User: The target is a DUF3828 domain-containing protein.

Target sequence: MRTLILVVVCLLTACVNNSGQTDAIKQAQAFYGSYLMALAGDDSAYPDSELREYVSSDTLARIAMIQSMPEQDLLTSDYFTYTQDYDPAWIQALRVDNARPFMGGWVVQVRLGIEEGKTLHVEAFMRHESGVWKIYRVRDLTDDYEHPIFNSGAIAIAKDGRGS

Starting nanobody, numbered sequentially along the chain: QVQLVESGGGLVQAGGSLRLSCAASGRNVDIFAMGWFRQAPGKERDIVAAIFLVVGRTYYADSVKGRFTISRDNAKNTVYLQMNSLKPEDTAVYYCNALALDLDTLETVISWGQGTQVTVSS

The two are predicted to dock like this:
Amino acid sequence: MRTLILVVVCLLTACVNNSGQTDAIKQAQAFYGSYLMALAGDDSAYPDSELREYVSSDTLARIAMIQSMPEQDLLTSDYFTYTQDYDPAWIQALRVDNARPFMGGWVVQVRLGIEEGKTLHVEAFMRHESGVWKIYRVRDLTDDYEHPIFNSGAIAIAKDGRGS
Amino acid sequence: QVQLVESGGGLVQAGGSLRLSCAASGRNVDIFAMGWFRQAPGKERDIVAAIFLVVGRTYYADSVKGRFTISRDNAKNTVYLQMNSLKPEDTAVYYCNALALDLDTLETVISWGQGTQVTVSS
């Protein structure tokens, strides 16, 4: 009975993960495709209503709060792409795939294009929020870096230093 | 894994119109974006227009805004590029492409058509 329970659990988790994995990938694809199109256009603003469809509300609140600080250096590039520049050709080079499990959700691989001979590569961390897979965290694999939007100490220091 | 069939290119005088078509098909794929690109002689391939099929969001290069329209027919898995007010500078080989998720491997597949020539005479 104990051995049968172990085998059943392993088989069930493998089967269930496929449907959640595909949905997480599709949500990240929809976001990054639309986001790159907006960055490539003359209109550099991605609509807030669309951000809320794809990105965790907590993450958006943290980004907005940091961006409201004058002369902050916590977000030095685009949070979702880790770039300061953009090439419209990246739309045709976009790859969003190969998710791995993490903390009850999925980490999706996002390859944005090639810059200076390097493939631009971020990881998008996906979780369920209000019945939809959403991005809650993005880290840069190109340069092995992550913007400290979840570092409450760094944020608190930056807020106190902004008494202009 | 995704096959693209382009049609609608040709020769047209400046000020005229053409409509390009691209029909996509594939086994066990989820096509989520399609686009049109062009390559003039001696130039790199540039994006012209793209559409994300689920959301319906579109992109247009500045050089074609207001003159070109990308659209889709969901029933036929087909996208169109309506090209109006054509200029000699629009002369190029036009390529359709598609972005798809392979549902067997969960990998992105990027597929290209063979290209169709558009020539705009002055």

All structures and binding effects here are predictions rather than measurements.

In the first round, what is expected of a binder with asparagine in place of Val55 and leucine in place of Ile110?

Reply: Binding is likely comparable, so the starting design stays as the current lead. Binder position 55, in CDR2, only grazes the target with either side chain. In CDR3, Ile110 rests against target Ala93 and Arg95, whereas leucine just brushes Gln92. Binder Leu99 gains contact with that glutamine while Tyr59 loses target Met37, so small gains and losses may cancel.

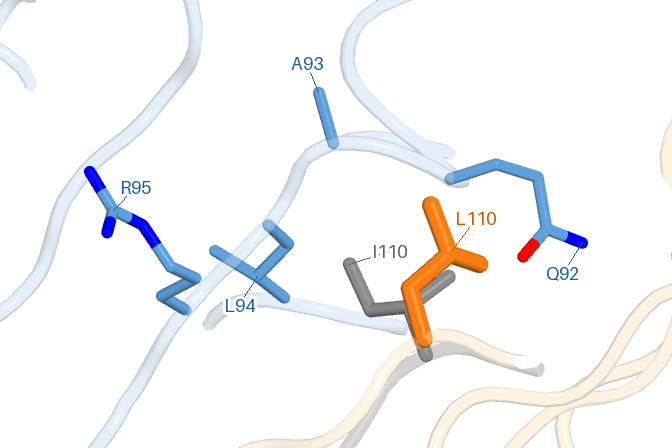
Leucine in place of Ile110 near target Gln92, Ala93 and Arg95, with the old side chain gray, the new one orange and target residues blue. Dashes in these pictures mark polar contacts in a single prediction; the text counts only contacts that most of the models share.

User: I can only afford variants that improve binding. Does aspartate in place of Tyr59, with methionine in place of Leu99, qualify?

Reply: It doesn't; predicted binding falls sharply. Binder Tyr59 in CDR2 covers a largely nonpolar target patch of Met37, Ala40, Gly41, Pro88 and Ile91, while the binder's Leu99 makes only glancing contact. The variant has no reliably modelled pose, so its contacts are unknown. A short, charged side chain plausibly suits that patch poorly, though either swap could contribute.

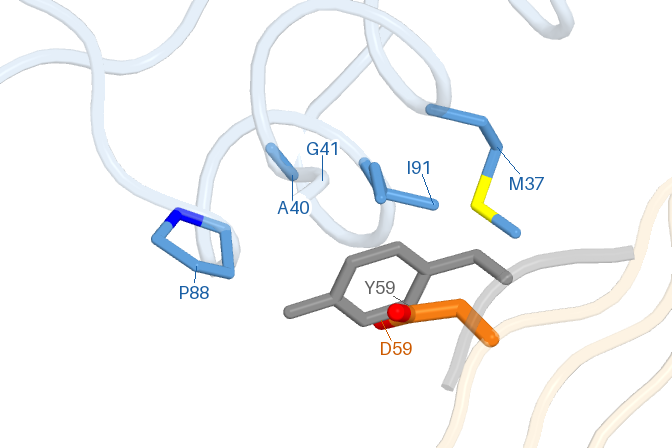
Aspartate in place of Tyr59, with target Met37, Ala40, Gly41, Pro88 and Ile91.

User: Does affinity improve with tyrosine in place of Leu99 and alanine in place of Ile110?

Reply: No, computed affinity drops steeply. Binder Tyr99 reaches further than leucine, lying against target Gln92 and Arg95 and hydrogen bonding to the Gln92 backbone. Binder Ala110, however, gives up most of isoleucine's contact with target Ala93 and Arg95. The bulky ring, the shortened side chain or both may outweigh the added bond.

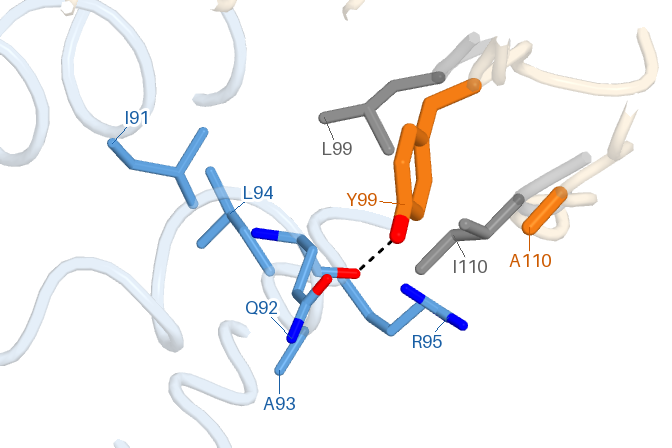
Tyrosine in place of Leu99 and alanine in place of Ile110, beside target Ile91 through Arg95.

User: With histidine in place of Tyr59 and arginine in place of Asn97, is the binder stronger or weaker than the current lead?

Reply: Weaker, by prediction. Of the target patch that tyrosine covers, histidine keeps only Pro88. Binder Arg97 bonds to the backbone of target Gln92, a residue asparagine only skims, but binder Thr108 loses its bond to target Val96. Reduced coverage of the patch is a reasonable suspect, though the swaps cannot be separated.

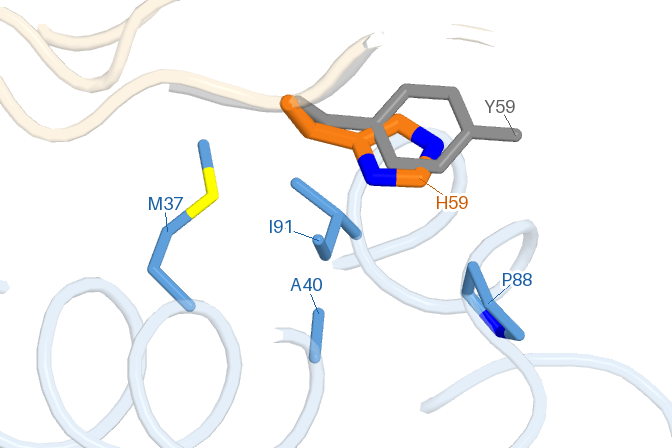
Histidine in place of Tyr59 near target Met37, Pro88 and Ile91, with the old binder laid onto the new pose.

User: Is binding preserved, improved or reduced with tyrosine in place of Phe52 and serine in place of Asn97?

Reply: It is predicted to be reduced. Binder Tyr52 keeps phenylalanine's contacts with target Gly33 and Met37, adds Leu94 and hydrogen bonds to the Ile91 backbone. Binder Ser97 gains a bond to target Gln92. These apparent gains do not explain the decline.

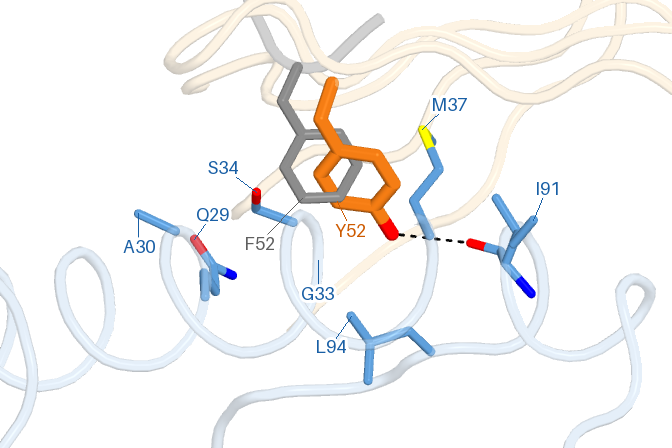
Tyrosine in place of Phe52, among target Gly33, Met37, Ile91 and Leu94.

User: What is the expected outcome of serine in place of Asp30 and serine in place of Ala33?

Reply: Binding is likely improved, and both CDR1 swaps carry forward into the current lead. Binder Ser30 gives up aspartate's salt bridge to target Lys26. Binder Ser33 hydrogen bonds to target Gln92, where alanine has no steady contact, and the binder's Ala50 and Leu99 also settle against that glutamine. Exposed salt bridges often contribute little, so enclosing Gln92 may be a good trade, but neither swap can take sole credit.

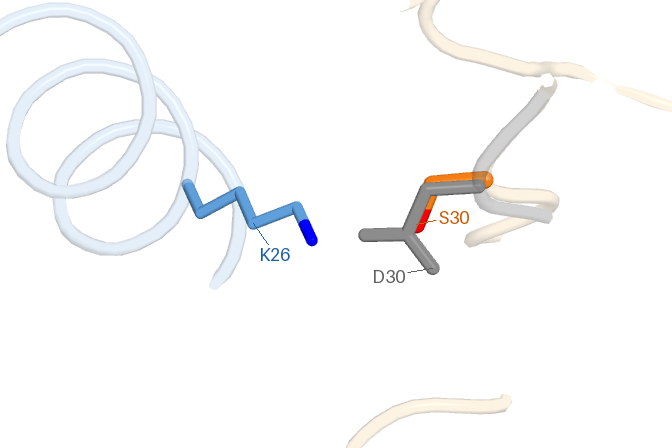
Serine in place of Asp30, beside target Lys26.

User: Does aspartate in place of Phe32 qualify as an improvement?

Reply: It doesn't; modelled binding goes far down. The binder's Phe32 ring leans on Gln29 in a target helix. Aspartate hydrogen bonds to that residue instead, and CDR3 picks up contacts, but binder Ser33 and Ala50 lose target Gln92, and binder Phe52 loses target Gly33. The ring may both supply packing and position the neighboring loops.

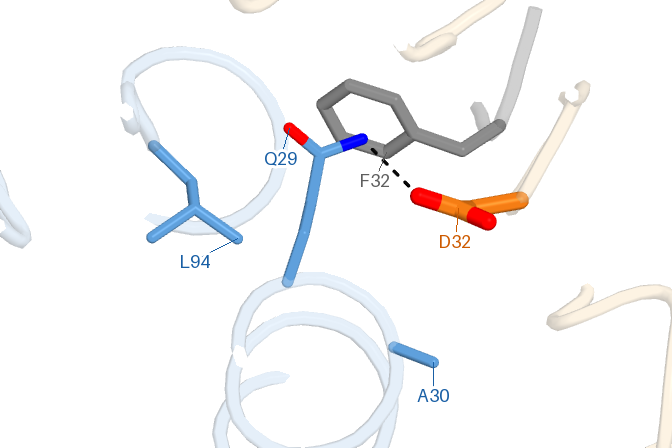
Aspartate in place of Phe32, with target Gln29, Ala30 and Leu94.

User: Do isoleucine in place of Leu101 and lysine in place of Leu106 raise affinity?

Reply: No, predicted affinity is much lower. Binder position 101 touches target Ile25 either way. Binder Lys106 keeps the backbone bond to target Asn98 and the contact with Ile25, but loses leucine's fit against Gln21 and Thr22. That suggests this helix surface prefers a branched, nonpolar side chain, although isoleucine's different shape at 101 may also cost something.

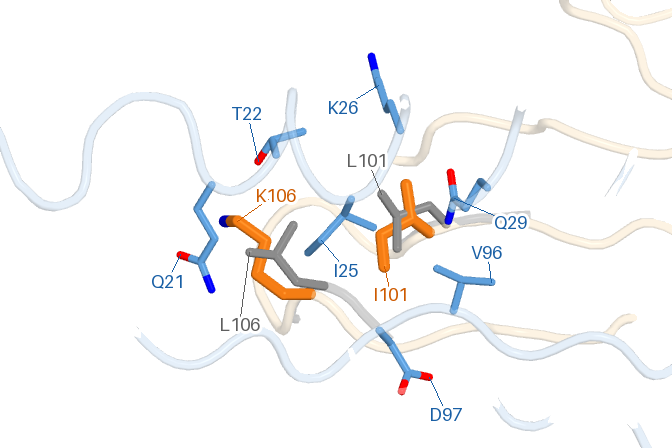
Lysine in place of Leu106 and isoleucine in place of Leu101, near target Gln21, Thr22 and Ile25.

User: Does arginine in place of Leu99 make a stronger binder or a weaker one?

Reply: A weaker one is expected. Like leucine in the current lead, arginine lies against target Gln92 and Leu94, and it adds a bond to the Leu94 backbone. Binder Ala50, though, loses its contact with target Gln92. The longer side chain may crowd this spot, and sheltering its charge from water could add a cost.

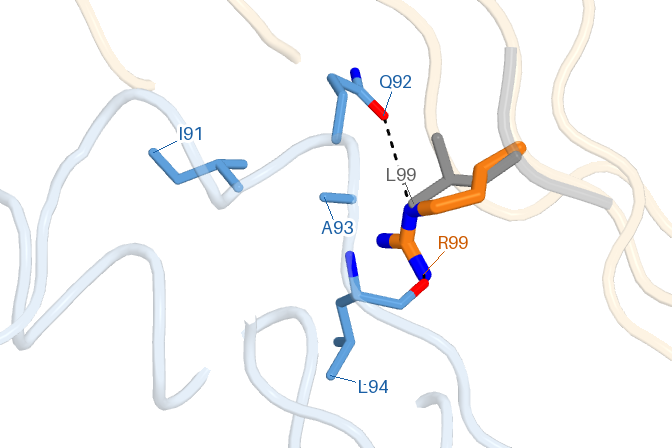
Arginine in place of Leu99, beside target Ile91 through Leu94.

User: Do tyrosine in place of Ser30 and methionine in place of Thr58 preserve, improve or reduce binding?

Reply: Computed binding is preserved, and the current lead stays unchanged. Binder Tyr30 rests on target Lys26, which serine hardly reaches, while binder position 58 only grazes target Met37 before and after. Extra contact with that lysine appears to be worth little.

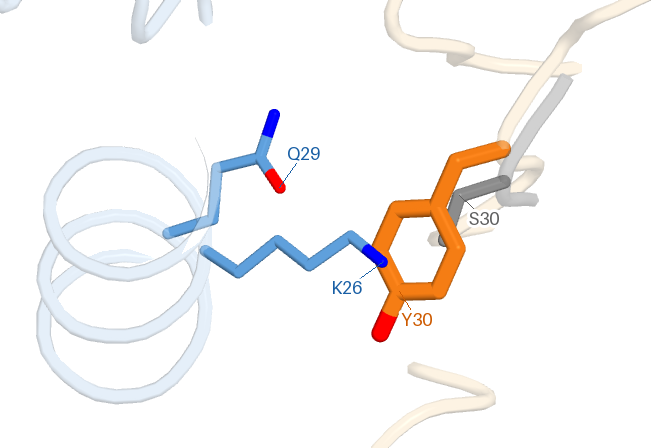
Tyrosine in place of Ser30, with target Lys26 and Gln29.

User: What should I expect from threonine in place of Asn97 and histidine in place of Glu107?

Reply: Binding is likely to be severely impaired. In the current lead, binder Asn97 nestles against target Gln92 and hydrogen bonds to it, while binder Glu107 only skims target Asp97 and Asn98. No dependable arrangement emerges for the variant, so disruption around Gln92 is just one possible cause.

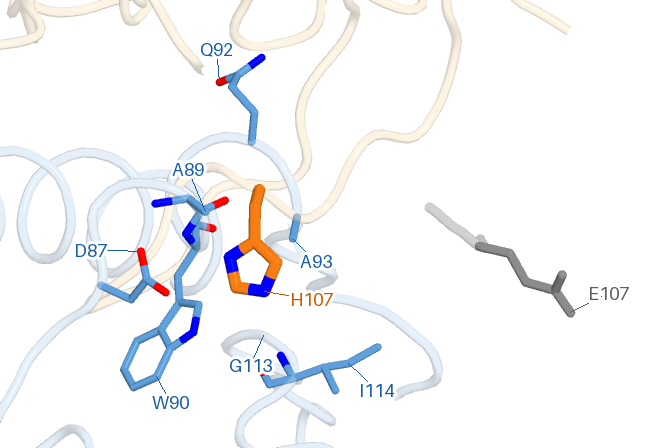
Histidine in place of Glu107, with the variant laid onto the earlier design's pose and target residues including Asp87, Trp90 and Gln92.

User: Does asparagine in place of Phe52 earn a place in my budget?

Reply: It does; predicted binding goes up, making this the current lead. Binder Phe52 spreads over target Ala30, Gly33, Ser34 and Met37. Asparagine keeps the Met37 contact and hydrogen bonds to the Ala30 backbone, while binder Val55 now meets target Ala30, Ser34 and Tyr54. The smaller polar side chain probably lets CDR2 sit closer against the helix.

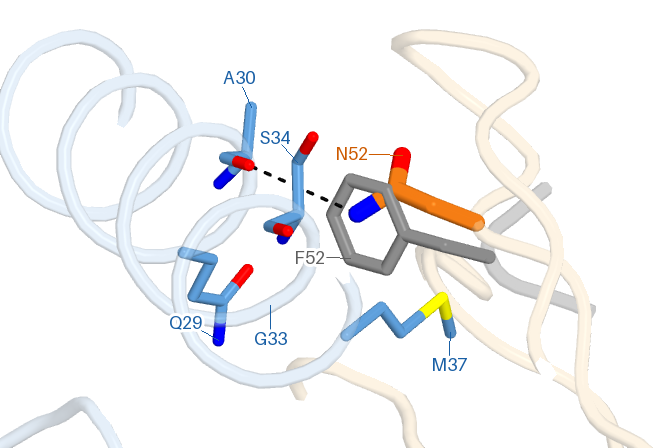
Asparagine in place of Phe52, alongside target Ala30, Gly33, Ser34 and Met37.

User: Is affinity better with aspartate in place of Gly35 and arginine in place of Glu107?

Reply: No, modelled affinity drops. Neither binder position touches the target much, before or after. Despite some gains elsewhere, binder Ser33 and Asn97 lose their hydrogen bonds to target Gln92, and binder Ala50 loses contact with it too. Adding a charged side chain at nearby position 35 may disturb this cluster, though the arginine cannot be cleared.

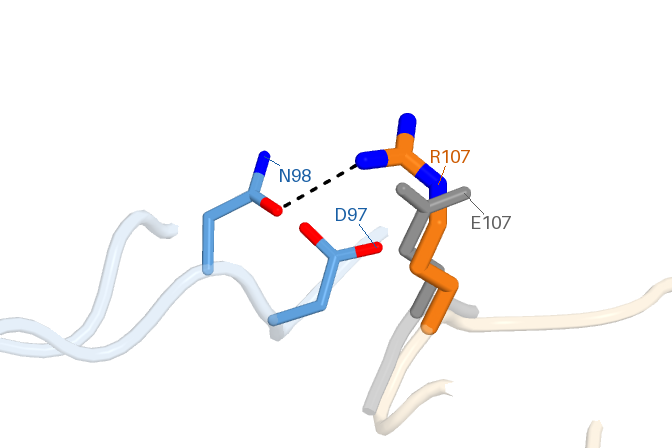
Arginine in place of Glu107, near target Asp97 and Asn98.

User: Which describes threonine in place of Tyr59 plus tyrosine in place of Glu107: stronger or weaker?

Reply: Weaker, according to the predictions. Binder Thr59 retains target Met37 and Ile91 but loses Ala40 and Pro88. Binder Tyr107 lies more fully on target Asp97 and Asn98 than glutamate does, yet its neighbor Thr108 loses a backbone bond to target Arg95. Either the uncovered patch or the looser hold on the strand could be responsible.

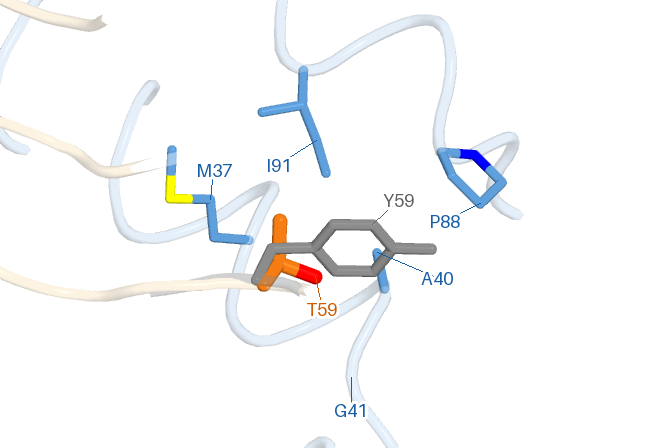
Threonine in place of Tyr59, with target Met37, Ala40, Pro88 and Ile91.

User: Is binding preserved, improved or reduced by isoleucine in place of Leu101 and aspartate in place of Leu103?

Reply: Expected binding is reduced. Binder Ile101 keeps target Ile25 and adds Gln29, while binder position 103 stays at the fringe near target Lys26. Binder Ser30 gains a bond to that lysine, and binder Val55 loses target Tyr54. These mixed changes offer no clear explanation.

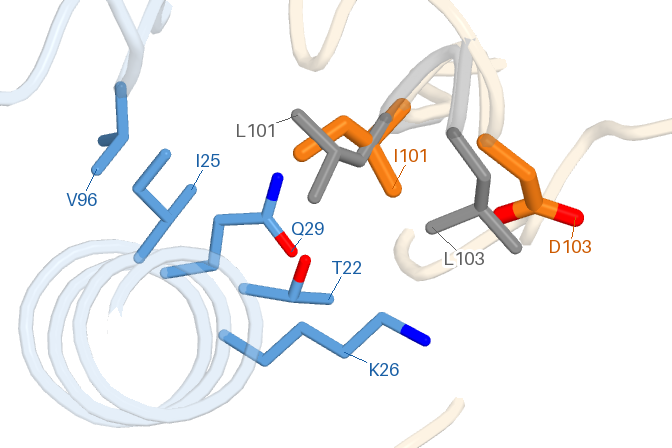
Isoleucine in place of Leu101 and aspartate in place of Leu103, near target Thr22, Ile25, Lys26 and Gln29.

User: How is serine in place of Ile51 expected to compare with the current lead?

Reply: Binding is likely comparable, so the swap is not kept. Either residue makes only slight contact with target Met37, and binder Asn52 adds a contact with target Ser34. The side chain at 51 seems to contribute little to the interface.

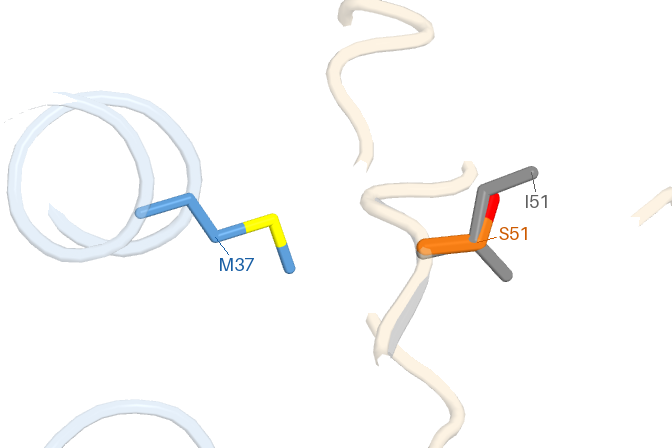
Serine in place of Ile51, beside target Met37.

User: Which design is best overall, and what does this target want from a binder?

Reply: The best carries serine in place of Asp30, serine in place of Ala33 and asparagine in place of Phe52. It is predicted to bind far better than the start, with a confidently modelled interface.

Final sequence: QVQLVESGGGLVQAGGSLRLSCAASGRNVSIFSMGWFRQAPGKERDIVAAINLVVGRTYYADSVKGRFTISRDNAKNTVYLQMNSLKPEDTAVYYCNALALDLDTLETVISWGQGTQVTVSS

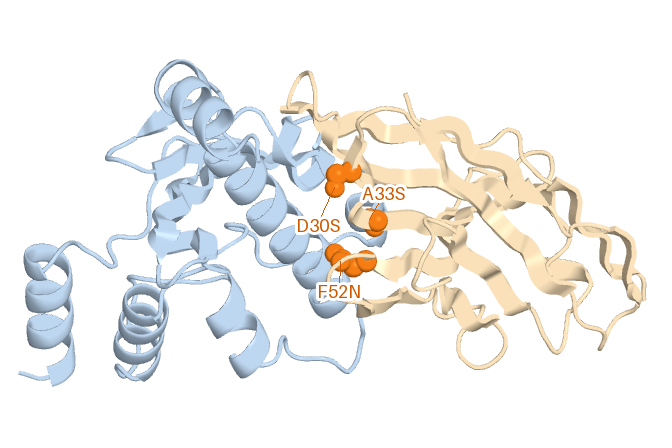
The whole final complex, with the target pale blue, the binder pale orange and side chains that differ from the start as orange spheres.

The predictions favor a binder that surrounds target Gln92, using compact hydrogen bonding side chains at Ser33 and Asn97 and nonpolar ones at Phe37, Ala50 and Leu99. Against the target's helices, they favor a binder with aromatic rings at Phe32 and Tyr59, leucines at 101 and 106, and a small polar Asn52 with Val55 packing nearby. The cases for Phe32, Asn52 and Leu99 rest on single swaps; the others are inferred from paired swaps or contacts alone.

The modelled interface also holds the target strand from Arg95 to Asp97 through binder Thr108's hydrogen bonds, and pairs binder Arg57 and Lys65 with target Glu50 and Asp42, respectively. No round changes those binder residues.

The predictions argue against aspartate at binder position 32, smaller side chains at 59, longer or bulkier ones at 99, and new charges at 106 or around target Gln92. An added hydrogen bond often accompanies weaker computed binding here, so weigh each one against the contacts it displaces.